The site on ApaG, a Co2+/Mg2+ efflux protein from Flavobacteriales, posed a problem of mixed chemistry. Its strands, loops and short helical stretches set greasy side chains, which favor burial, beside charged and polar groups, which need partners once water is displaced.

Target sequence: MTTALNSGIIISVDSRYEEKFSNPIAKLYLFSYGIRIENKNEGAIQLISRYWKITDSNTHEREVKGEGVIGEKPIIKPGESYTYRSSCDFTTDMGKMSGYYVMKNLESGLNFNVEIPEFSLIVPYKLN

Starting nanobody sequence: QVQLVESGGGLVQAGGSLRLSCTASGRISSNLIVAWFRQAPGKEREFLATVYARYNATYYMDSVKGRFTISRDKGKNTVYLQMDSLKPEDTAVYYCTAIPVGRGFELYWGQGTQVTVSS

Folding the sequences together gives this model.
Amino acid sequence: MTTALNSGIIISVDSRYEEKFSNPIAKLYLFSYGIRIENKNEGAIQLISRYWKITDSNTHEREVKGEGVIGEKPIIKPGESYTYRSSCDFTTDMGKMSGYYVMKNLESGLNFNVEIPEFSLIVPYKLN
Amino acid sequence: QVQLVESGGGLVQAGGSLRLSCTASGRISSNLIVAWFRQAPGKEREFLATVYARYNATYYMDSVKGRFTISRDKGKNTVYLQMDSLKPEDTAVYYCTAIPVGRGFELYWGQGTQVTVSS
């Protein structure tokens, strides 16, 4: 017996430095990150909102809260996945992001949080 | 959703100047990167320059550095490309694109504006 309606949700993150859209001389570093959300539950879920904590390597922190992702509130059916890509800017050549999604179980109507694993965003400097 | 409209193209003699505009419609944040590209007939689309609106930071490819200048009008959601000392080789369709940082990474393309530089 478990009361976790456990999230049953797998979150995968990949990040990439976007050199073309960055300006290191002006200390502006752009990264893109791809998110894959896989629903292992028997019922459909809907992504309602996101929360991000964004930490620059100079210890500046900021938060982002918003409805949906990329202007959408996707419904993810059982066994299916949703993928999207977004972006984050930094004033130093590395930082990190962490946070959570608020999801809605469409069978029960209840909201629940799904943690987003912390990930680093690091400019790939040239190798010696 | 952001729609971009380029304007200001036309016919100009070599050595002349044009000012292109890229106007965004709809709601946009100050966290926008705008880039200019061009595509000459039979060639691939060429990256030219960017501005990162939040910090007013600009970058130029060597082929246009010193001749092209990006500027912004914060009140009108408009980015300009001032093109001076134009050459016949600058003949192309000019495009702007934007990245709404934090709200996606898909490139939004405008319709393009034709620039023709005659000798």

Numbering runs sequentially along each chain, not by an antibody scheme. All structures and changes in binding were computed, and none was measured. Each design mutated the incumbent, the best nanobody so far.

## Design 1

Changing I to V at position 33, in CDR1, left predicted binding about the same. The shorter side chain rested on target F21 instead of L30, apparently an even trade of hydrophobic partners. The incumbent stayed.

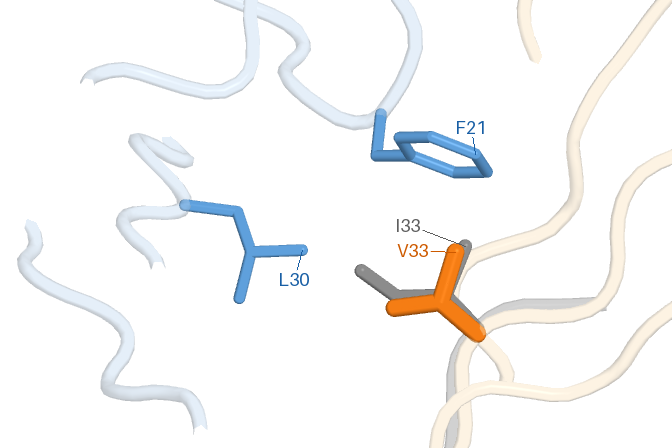
I to V at position 33 near target F21 and L30, with the old side chain gray, the new one orange and target residues blue. In every panel, a dashed line is a polar contact in that particular model; the description keeps to bonds found in a majority of the models.

## Design 2

With R to Y at position 103, in CDR3, no real change in binding was expected. Arginine had only grazed target I70 and S86, and tyrosine merely added a brush with R50. Neither seemed to contribute much, and the mutation was dropped.

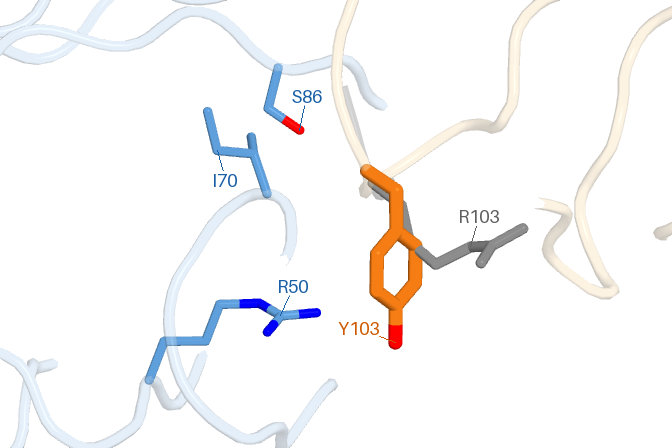
R to Y at position 103 near target R50, I70 and S86.

## Design 3

Two CDR2 mutations, Y to W at position 52 and Y to N at position 55, were predicted to bind far better. Binder Y52 had packed on target L28 and D89, hydrogen-bonding to the latter. Tryptophan kept that packing, reached target L30 and hydrogen-bonded to the backbone of target F21 instead. Position 55 largely withdrew from target L28.

The larger ring plausibly covered the hydrophobic patch more fully, although neither mutation was tested alone. This design became the incumbent.

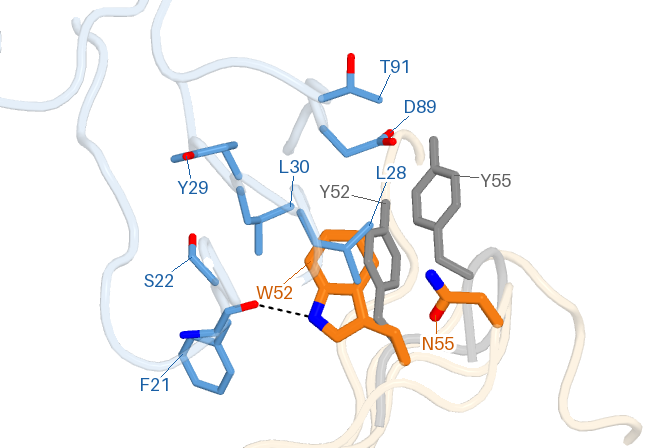
Y to W at position 52 and Y to N at position 55 near target F21, L28, L30 and D89.

## Design 4

G to E at position 104, in CDR3, was expected to give a weaker binder. The glycine backbone had hydrogen-bonded to target S86 and S87. Glutamate lost those bonds and lay against target I70, while binder R103 and F105 formed new backbone bonds. The exchange apparently did not pay in this setting, and the incumbent stood.

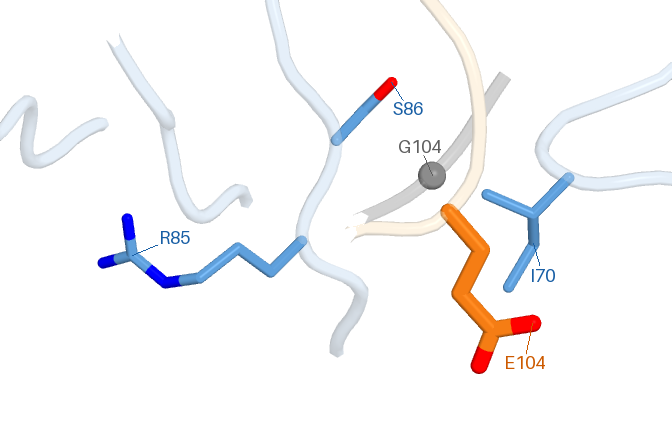
G to E at position 104 near target I70, R85 and S86.

## Design 5

After A to L at position 35, in CDR1, the nanobody was predicted to bind far worse. Both residues touched target F21, but with leucine, binder F37 lost that ring and binder I99 lost target L30. The extra bulk probably crowded a snug pocket, so alanine stayed.

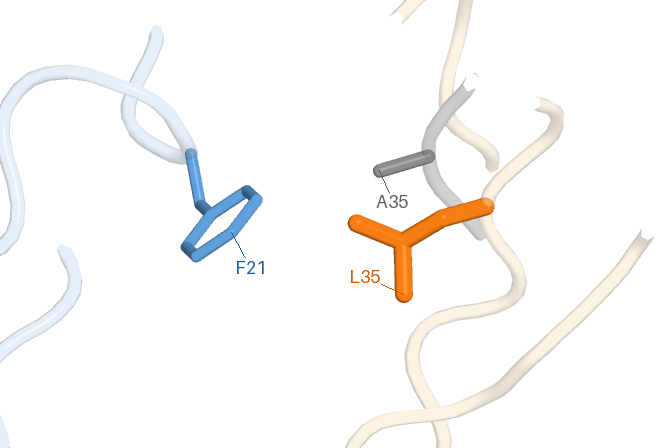
A to L at position 35 beside target F21.

## Design 6

Pairing N to D at position 55 with T to V at position 58, both in CDR2, weakened predicted binding. Position 55 still skimmed target L28, and the backbone at 58 still bonded to target N23. Binder G102 lost a hydrogen bond to target S86, but the local contacts offered no explanation. Neither mutation was kept.

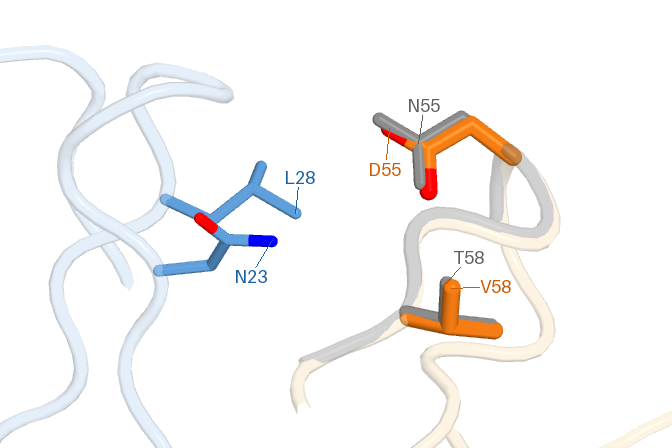
N to D at position 55 and T to V at position 58 near target N23 and L28.

## Design 7

R to L at position 54, in CDR2, with F to M at position 105, in CDR3, gave an expected weaker binder. Leucine could not maintain the salt bridge to target D89. Methionine kept most of phenylalanine's contacts, including target F21, but lacked its flat, rigid ring. Either loss could have mattered, and both original residues stayed.

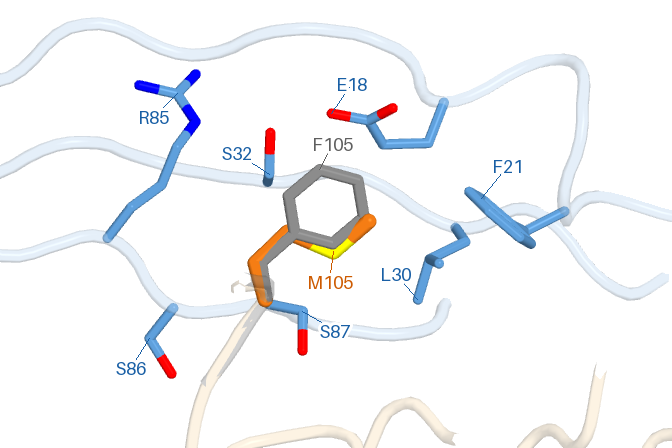
F to M at position 105 among target E18, F21, S32 and R85.

## Design 8

This design changed CDR3 by I to V at position 99, P to S at 100, G to Q at 102 and G to D at 104, and was predicted to bind far worse. No reliable complex emerged. In the incumbent, which remained, I99 covered target F21 and L30, and both glycines bonded to target S86 and S87. The loop may have lost its fit against that strand.

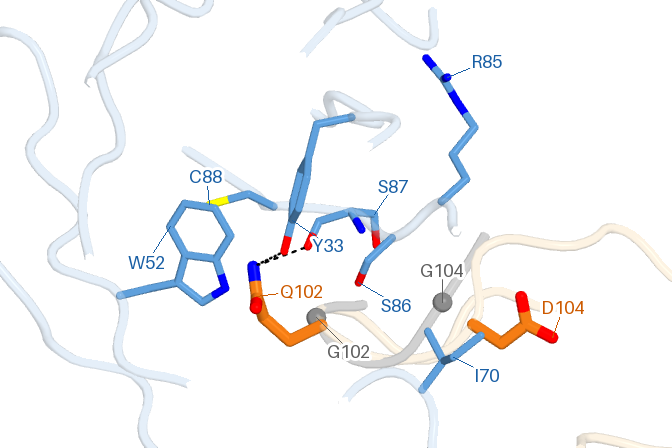
G to Q at position 102 and G to D at position 104 near target S86 and S87.

## Design 9

Combining A to V at position 35, N to D at 55, G to Q at 104 and L to S at 107 was expected to make a much weaker binder. Its placement was too uncertain to read contacts. Binder A35 and L107 had both touched target F21, so adding bulk at one and polarity at the other may have spoiled the pocket. All were discarded.

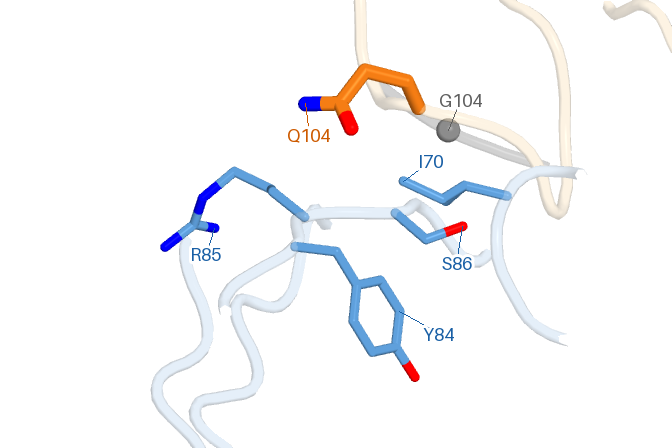
G to Q at position 104 near target I70, R85 and S86.

## Design 10

With I to L at position 33, V to T at 101, G to R at 102 and G to Y at 104, predicted binding was far worse. Binder T101 hydrogen-bonded to target D89, and binder R102 formed a salt bridge with it, though close to the positive target R62. Position 104 lost its backbone bonds, and positions 33 and 99 left target L30. The new polar contacts apparently could not offset these costs, and the incumbent held.

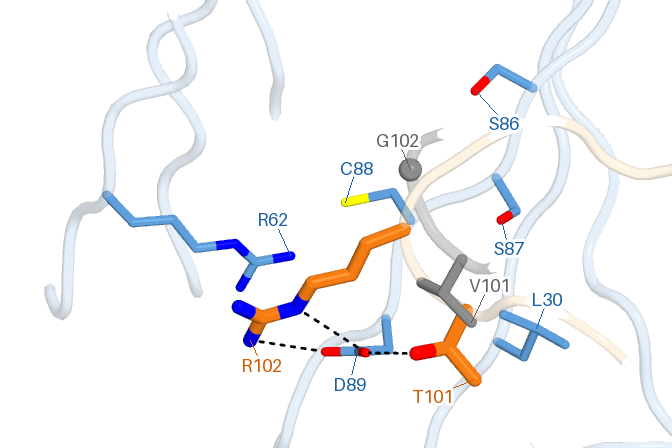
V to T at position 101 and G to R at position 102 near target L30, R62 and D89.

## Design 11

On its own, F to Q at position 105 was predicted to bind far worse, and no trustworthy arrangement was found. Phenylalanine had nestled among target E18, F21, S32 and R85 through S87. A polar amide was probably a poor substitute for that broad nonpolar face, so the ring stayed.

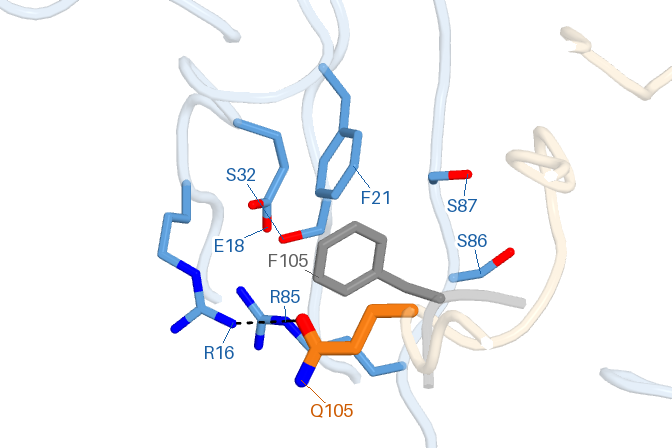
F to Q at position 105 among target E18, F21, S32 and R85.

## Design 12

G to Y at position 102 plus R to F at position 103 was expected to be a much weaker binder. Tyrosine reached target I54, V64 and C88 and hydrogen-bonded to target R62 and D89, while phenylalanine stayed peripheral. However, position 102 lost its bond to target S86, and binder F37 left target F21. The added bulk may have shifted the binder, and the pair was dropped.

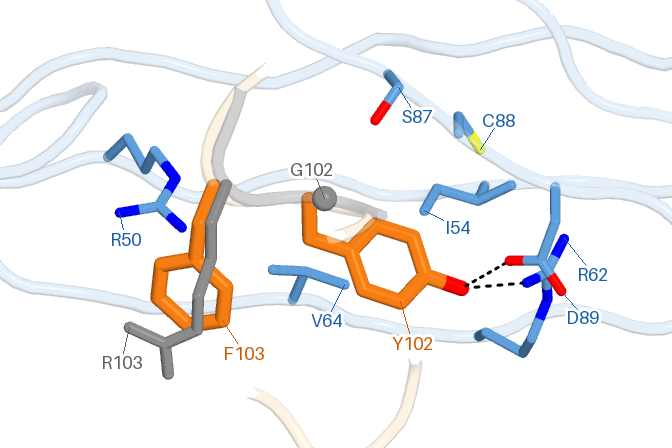
G to Y at position 102 and R to F at position 103 near target R50, R62 and D89.

## Design 13

V to I at position 101, in CDR3, was predicted to bind better. Isoleucine packed on the same target residues, L30, C88 and D89, and binder F105 gained a backbone hydrogen bond with target R85. The extra carbon probably filled space while preserving the branched, hydrophobic shape. This became the incumbent.

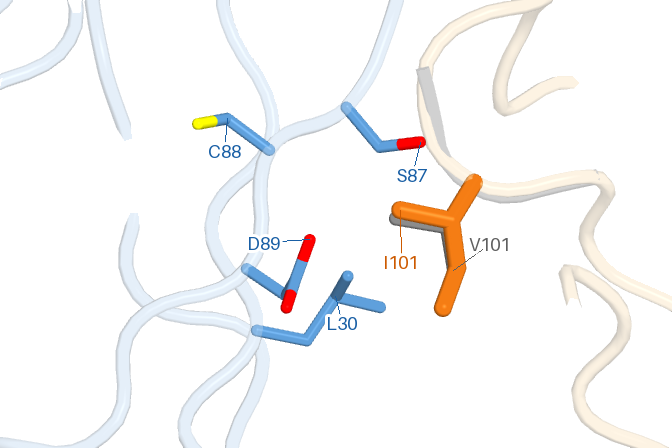
V to I at position 101 against target L30, C88 and D89.

## Design 14

G to E at position 104 with L to E at position 107, both in CDR3, made predicted binding far worse. Position 104 again traded backbone bonds for target I70. Binder E107 formed a salt bridge with target K20 and still touched F21, but binder A35 and F37 lost that ring, and F47 lost target K20. A charge there plausibly unsettled the hydrophobic cluster. The incumbent remained.

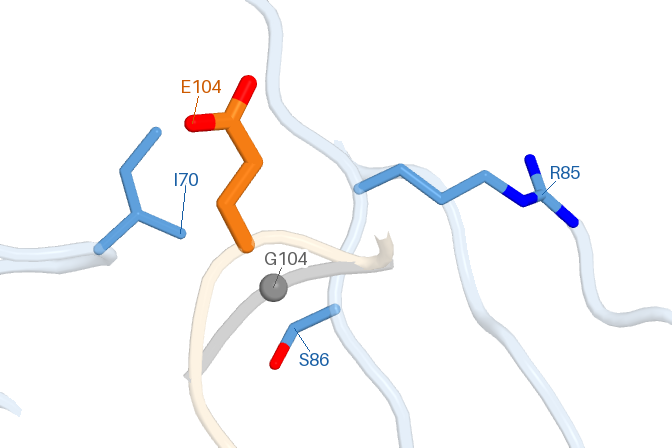
G to E at position 104 near target I70, R85 and S86.

## Design 15

T to A at position 58, R to S at 103, G to E at 104 and E to R at 106 together gave an expected stronger binder. The backbone at 58 kept its bond to target N23, and position 106 had no steady contact before or after. Binder E104 lay on target I70 while the S103 backbone bonded to target S86. That pattern had also appeared in design 4, so the contacts did not explain the gain, and no single mutation could take credit. All four were kept.

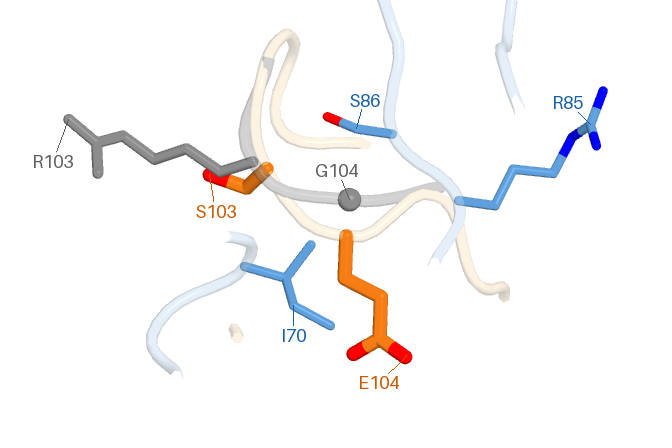
G to E at position 104 and R to S at position 103 near target I70, R85 and S86.

## What the predictions favored

The best design was design 15, which also carried W52, N55 and I101 and was predicted to bind far better than the starting nanobody.

Final sequence: QVQLVESGGGLVQAGGSLRLSCTASGRISSNLIVAWFRQAPGKEREFLATVWARNNAAYYMDSVKGRFTISRDKGKNTVYLQMDSLKPEDTAVYYCTAIPIGSEFRLYWGQGTQVTVSS

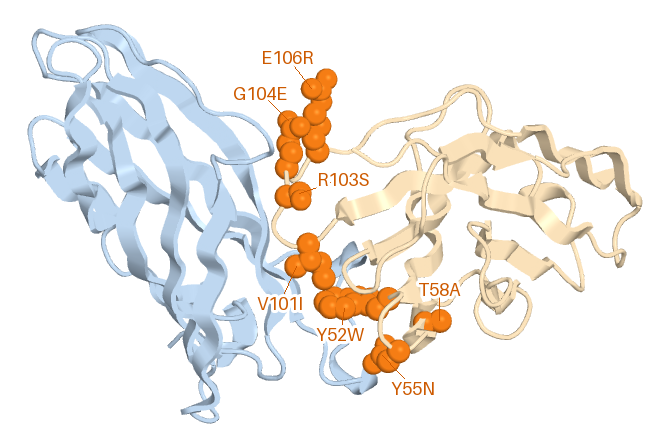
The final complex, with the target pale blue, the binder pale orange and side chains that differ from the start as orange spheres.

The predictions favored enclosing target F21 with a small residue at binder position 35, an aromatic ring at 105 and hydrophobic neighbors at 33, 37, 99 and 107. Around target L28 and L30, they favored tryptophan at 52, tested alongside asparagine at 55, and isoleucine at 101. Binder R54 paired with target D89, while glycine at 102 let the CDR3 backbone bond to target S86 and S87. Glutamate at 104 depended on its context.

The changes to avoid were bulk at 35, a polar side chain at 105 and, on the evidence of combined mutations only, large residues at 102 or polarity at 107. New salt bridges did not rescue designs that disturbed the hydrophobic packing around target F21 and L30.